Biochemist: What surface of Gluconobacter chemotaxis protein CheW does this nanobody cover?

The target is: MSQILIFSSNNQEYSIDIRCVKEIRNWINSTPVPDSSEFLEGIINIRGSVIPLIDFSKKINASGMKHEKKAIIVVEGNNKIISFSVEDVLEILDFEQENLKDFSNLNLNENCSFFEGIINLENRNIFKIDESLFIKDCIHGD

The starting binder is: QVQLVESGGGLVQPGRSLRLSCAASGYEDPARVMAWYRQAPGKQRELVASIFSGGRTSYADSVKGRFTISRDNGKNTVYLQMNSLKPEDTAVYYCNVFFSPYWGQGTQVTVSS

This is the structural model for those sequences.
């Protein structure tokens, strides 16, 4: 049993293993980086460390109603630290691997290779992120 | 300038209750998440309860149904109501905001017969 942080973007719920979460901040403006990827919002300074800020909604190519970004999630993995902006952070839930449904039954968009599967809880469908793949994809930008 | 001050701990018998309080200062905005952790001697600090600005809460399995986290709306003040205390709840209790690396001195809770 492990714990996952639940957050929202574009009326969808997503999750990431709480162990990779370094910090959760209220959303702040970033410093834009010239000639960068469309999903890089900019850079932010957290206690002297310069960290990229990824727009999560753009990274997953989400569409639909856009809401105000209220939070930044700072994560560490693969000896890298990144952050991403989301609409809100919602809760922490206990997670059992047996409750994870893989994508083989869903035919989802190839642009979201860092989703590990979907957790189905009481009529909630929560996309589970593989934090290592997500961080790698954000840094390499292939 | 960030300051976390926990209070409300003490020595109590099993089955009794305590209410912990924490005031966090040095932050300009209300935190999106506030939490209580505890650390028993020789053990790692563990997450006990969390509360998000949207009102949702979560609890460690060992305290579900006995502990209740709450917060003042729009402020960085968080509470932990601890009922039906057990000896295994003995620990130093710490609050946290933003899942940040800043910690206060904590408040000692001791449950002994």

Structural biologist: Mainly the target strands around Ile24 and Ile92, plus the loop carrying Arg47. Numbering runs sequentially along each chain, without an antibody scheme. All structures and outcomes here come from comparing computed predictions, not from measurements.

Biochemist: Does the S58H variant bind less well than the starting nanobody?

Structural biologist: No, it is predicted to bind better and becomes the parent. In CDR2, serine touches only target Ile92. Histidine also reaches Gln3, Leu93 and Asp94, hydrogen-bonding to the aspartate, so its polar ring seems to suit this mixed patch.

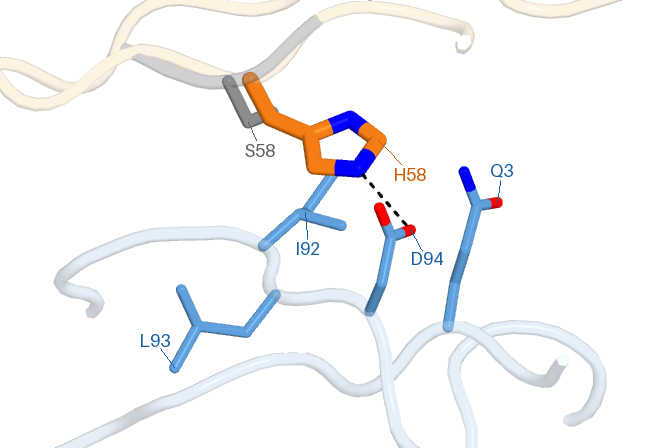
S58H, with the old side chain gray, the new one orange, and target Gln3, Ile92, Leu93 and Asp94 blue. These views use one predicted model apiece and draw its polar contacts as dashes; only those that persist from model to model count as bonds in the text.

Biochemist: Any binding benefit from G54N/R56K/F98D/P101A?

Structural biologist: Yes, a predicted benefit, and all four carry forward. In CDR2, Asn54 adds a hydrogen bond to the target's Leu90 backbone, while Lys56 loses the salt bridge to target Glu91 but avoids like-charged Arg124. In CDR3, Asp98 keeps the backbone bond to target Ile24, and Ala101 largely releases target Arg47. No single mutation can take the credit.

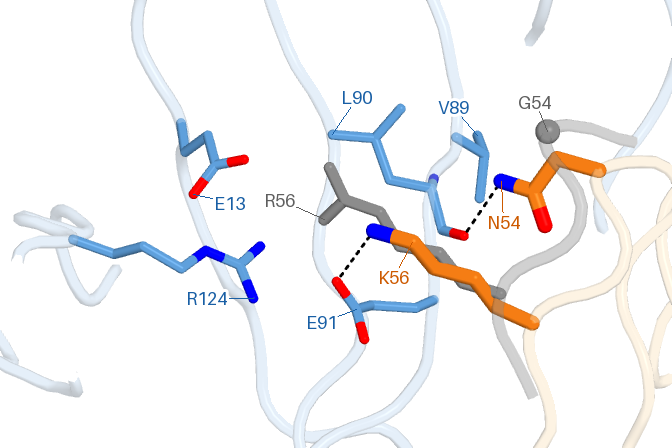
R56K and G54N near target Leu90, Glu91 and Arg124.

Biochemist: Evaluate N54K: better binder, worse binder, or equivalent?

Structural biologist: Equivalent in the prediction, so the parent stays. A salt bridge to target Asp88 replaces the bond to Leu90, apparently an even trade.

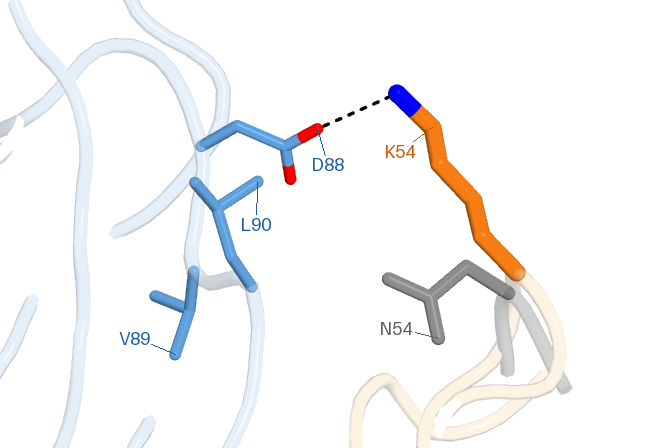
N54K beside target Asp88 and Leu90.

Biochemist: Does H58T bind less well than the parent?

Structural biologist: Yes, far less well, as modelled. Threonine hydrogen-bonds to the target's Ile92 backbone but loses Gln3, Leu93 and Asp94. It is probably too short to span the patch.

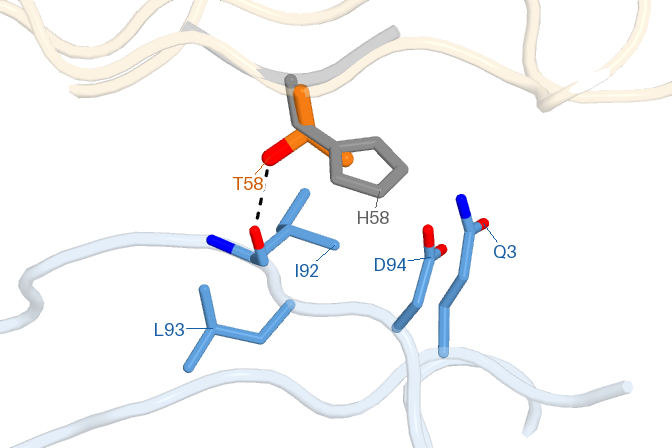
H58T with target Gln3, Ile92, Leu93 and Asp94.

Biochemist: Any benefit from D98Y?

Structural biologist: None, it's a predicted liability. Tyrosine retains the backbone bond to target Ile24 and adds a hydrogen bond to Asn26. However, binder Arg32 and Tyr102 stop packing against target Ile24 and Arg47, respectively, which may outweigh that gain.

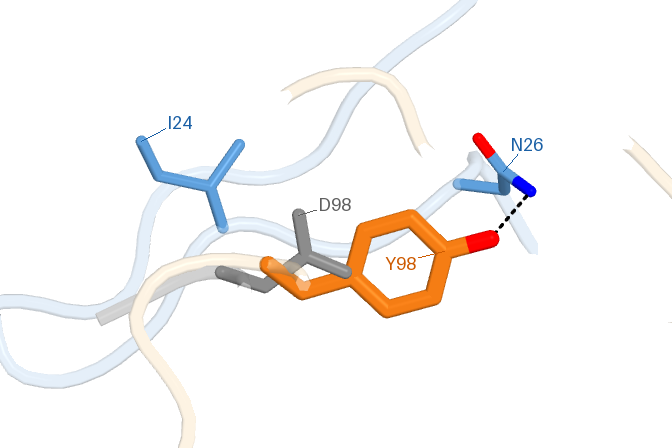
D98Y near target Ile24 and Asn26.

Biochemist: Is H58M better, worse, or equivalent?

Structural biologist: A worse binder, by prediction. Methionine reaches target Gln3 and Ile92 but loses Leu93 and the hydrogen bond to Asp94. Length alone seems a poor substitute for histidine's shape and polarity.

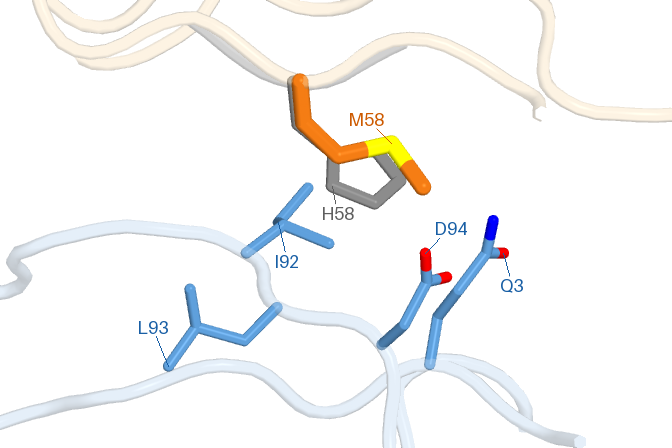
H58M among target Gln3, Ile92, Leu93 and Asp94.

Biochemist: Does D98P weaken binding?

Structural biologist: Yes, predicted binding is far weaker. Proline lacks a backbone amide hydrogen and restricts the chain's shape, which probably explains why the backbone bond to target Ile24 disappears.

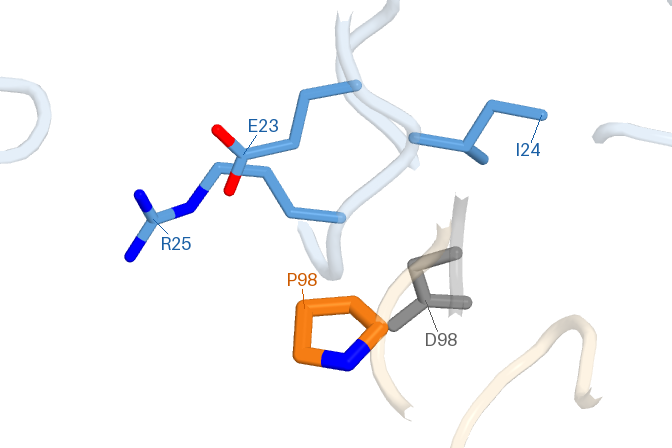
D98P alongside target Glu23, Ile24 and Arg25.

Biochemist: Any gain from S50D/F52M/D98F/F99L?

Structural biologist: None, it's a large computed loss. In CDR2, Met52 loses the phenylalanine's contacts with target Leu5, Val89 and Ile92, while Asp50 puts a charge against that hydrophobic isoleucine. In CDR3, Phe98 takes over target Ile18 and Ile24 as Leu99 shifts toward target Glu23 and Arg25. Poorer hydrophobic packing is a plausible cause, but the mutations can't be separated.

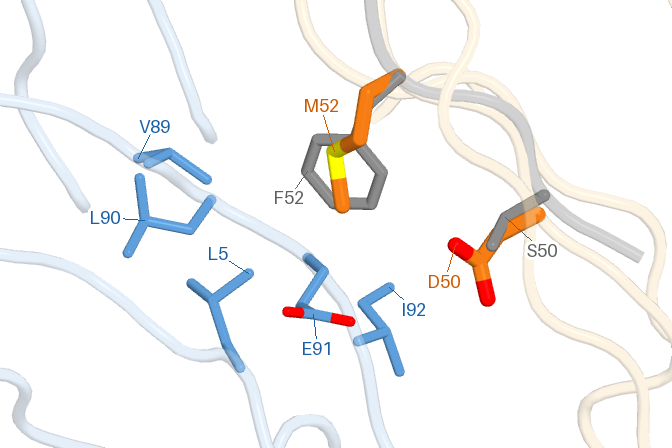
F52M and S50D with target Leu5, Val89 and Ile92.

Biochemist: Evaluate S50M: better, worse, or equivalent?

Structural biologist: Equivalent, as predicted binding goes, and it isn't kept. Methionine rests against target Ile92, which serine only grazes, but binder Phe99 loses its contact there. The packing may simply be redistributed.

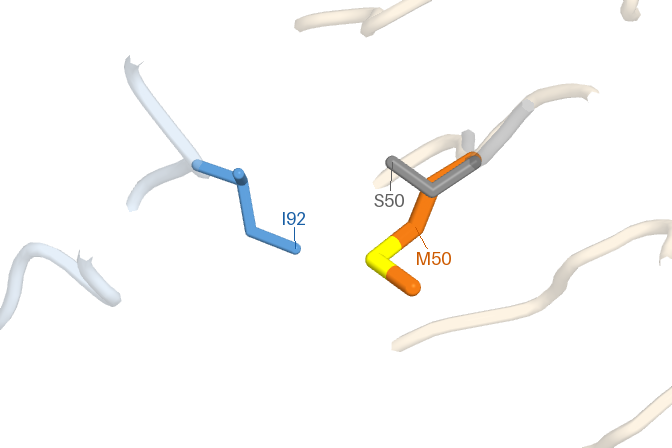
S50M next to target Ile92.

Biochemist: Does D29F/R32D/S50L/Y102L bind less well?

Structural biologist: Yes, it is predicted to be far worse, with a placement too uncertain to read contacts from. In the parent, CDR1's Asp29 hydrogen-bonds to target Asn26, binder Arg32 pairs with target Asp88, and CDR3's Tyr102 holds target Arg47. Reversing the charge near Asp88 might contribute, though this trial can't establish that.

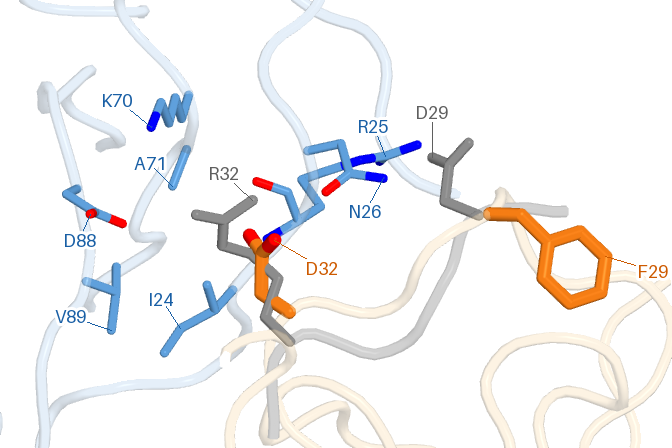
R32D and D29F with target Asn26, Lys70 and Asp88.

Biochemist: Any binding benefit from D29W/K56T/F99S/S100N?

Structural biologist: None, it's a major predicted liability, and the nanobody docks differently. Its Trp29 lies against the target's Arg47 loop, its Thr56 leaves target Glu91, and its Asn100 leaves target Glu23. Binder Ser99 loses target Ile18 and Ile24, so removing an aromatic anchor may be part of the problem.

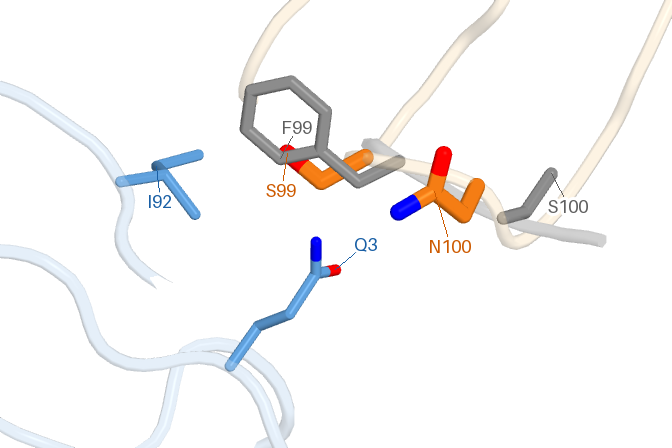
F99S and S100N near target Gln3 and Ile92, with the old binder laid onto the new pose.

Biochemist: How does P30Y/V33Y/K56M/D98Y compare with the parent?

Structural biologist: It is a worse binder in the model. In CDR1, Tyr30's backbone bonds to target Asn26, and Tyr33 covers target Ile24 and Ile92. Binder Met56 stays on target Glu91, and binder Tyr98 adds target Glu23 and Arg25. But the binder's Arg32 and Phe99 each lose an isoleucine contact, suggesting that new bulk displaces existing packing.

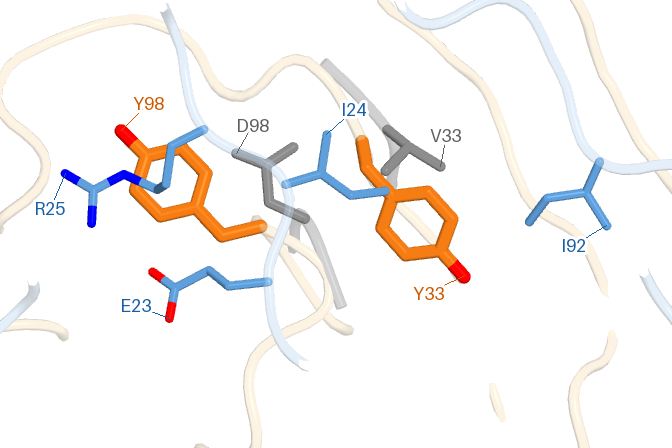
D98Y and V33Y with target Glu23, Ile24, Arg25 and Ile92.

Biochemist: Does R32M/F52M/N54V/D98Q bind less well?

Structural biologist: Yes, that is the prediction. Binder Met32 trades arginine's polar bonds for packing along target Ile24 to Asn26, and binder Gln98 adds a hydrogen bond to that strand. Meanwhile, CDR2's Met52 loses target Leu5 and Ile92, and its Val54 loses the bond to target Leu90. Those losses may dominate.

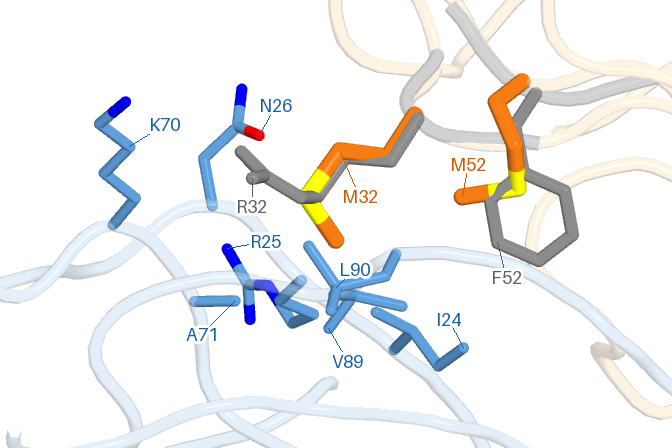
R32M and F52M near target Ile24, Asn26, Val89 and Leu90.

Biochemist: Any benefit from F52L/H58N/D98F/F99L?

Structural biologist: None, binding is expected to weaken. Binder Leu52 misses target Leu5 and Ile92, as methionine does, and binder Asn58 misses target Gln3 and Asp94. In CDR3, Phe98 again takes the hydrophobic contacts at target Ile18 and Ile24 while Leu99 moves away. Any of these could contribute.

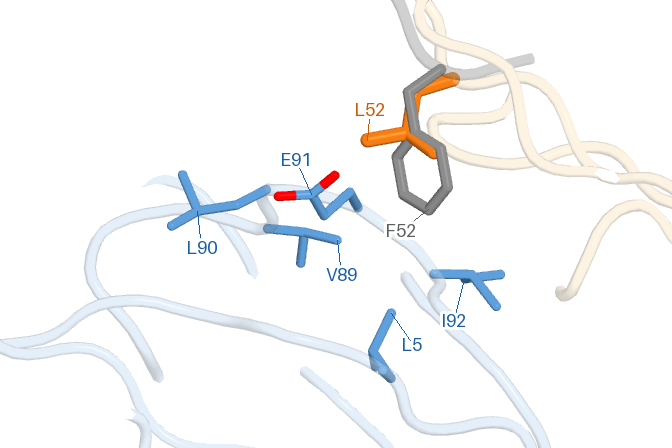
F52L with target Leu5, Val89 and Ile92.

Biochemist: Evaluate Y102W: better, worse, or equivalent?

Structural biologist: Computed to be equivalent, so tyrosine stays. Tryptophan still lies against target Arg47 without tyrosine's hydrogen bond, suggesting that an aromatic face is enough.

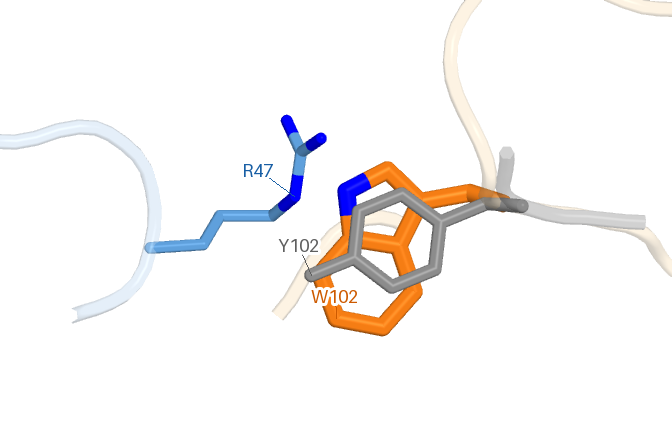
Y102W beside target Arg47.

Biochemist: Does R32I bind less well than the parent?

Structural biologist: No, it is predicted to bind better and becomes the parent. This CDR1 position gives up a salt bridge to target Asp88 and hydrogen bonds to Asn26 and Lys70. Isoleucine instead lies along target Ile24, Arg25 and Asn26, while binder Pro30 regains a backbone bond to that asparagine. A compact hydrophobic side chain may let the loop settle against the strand.

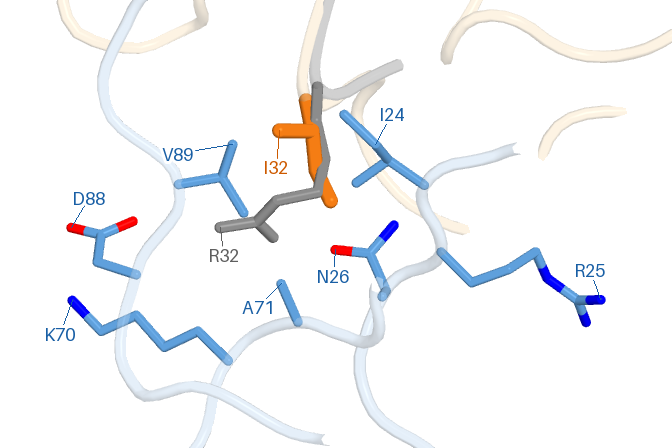
R32I with target Ile24, Arg25, Asn26, Lys70 and Asp88.

Biochemist: Any binding benefit from D29T/K56Y/D98K/S100Y?

Structural biologist: None, it's a large predicted liability. In the parent these positions meet target Asn26, Glu91, Ile24 and Glu23, respectively. The variant can't be placed reliably, so contacts don't explain the loss.

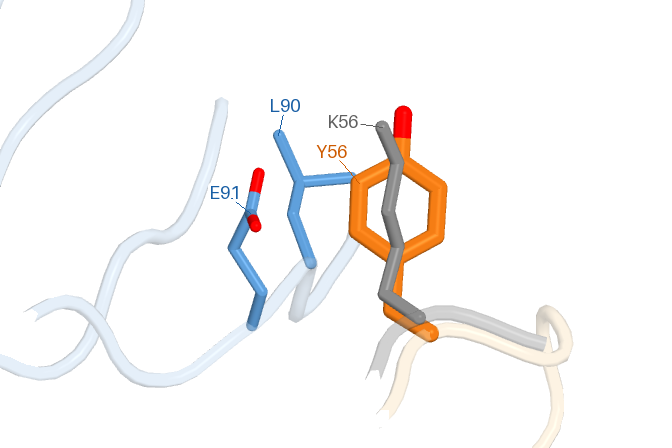
K56Y with target Leu90 and Glu91.

Biochemist: Which design comes out best overall?

Structural biologist: The one carrying R32I/G54N/R56K/S58H/F98D/P101A, which has a confidently modelled interface and is predicted to bind far better than the start.

Its sequence is: QVQLVESGGGLVQPGRSLRLSCAASGYEDPAIVMAWYRQAPGKQRELVASIFSNGKTHYADSVKGRFTISRDNGKNTVYLQMNSLKPEDTAVYYCNVDFSAYWGQGTQVTVSS

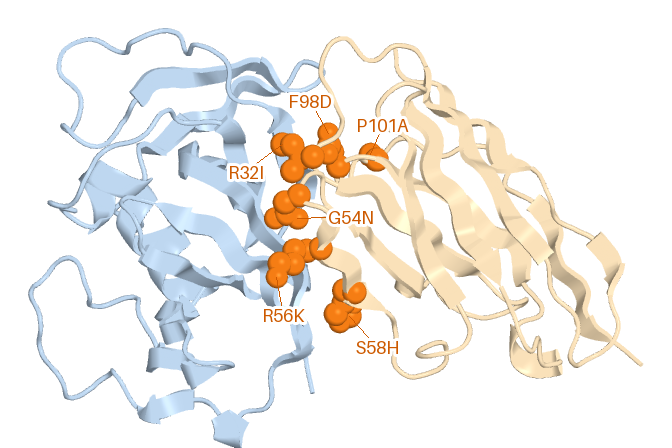
The whole final complex, with the target pale blue, the binder pale orange, and side chains that differ from the start as orange spheres.

Biochemist: So what does this target want from a binder?

Structural biologist: The predictions favor close packing along both strands. Single mutations give the clearest evidence: histidine at binder position 58, spanning target Ile92 to Asp94; isoleucine at 32, along target Ile24 to Asn26; and a residue at 98 that preserves backbone pairing with target Ile24, with aspartate preferred over tyrosine.

Binder Phe52 and Phe99 appear to be hydrophobic anchors, although they change only alongside other mutations. There is some latitude at 50, 54 and 102, which accept methionine, lysine and tryptophan, respectively. The predictions argue against proline at 98, threonine or methionine at 58, and combinations that remove either anchoring ring.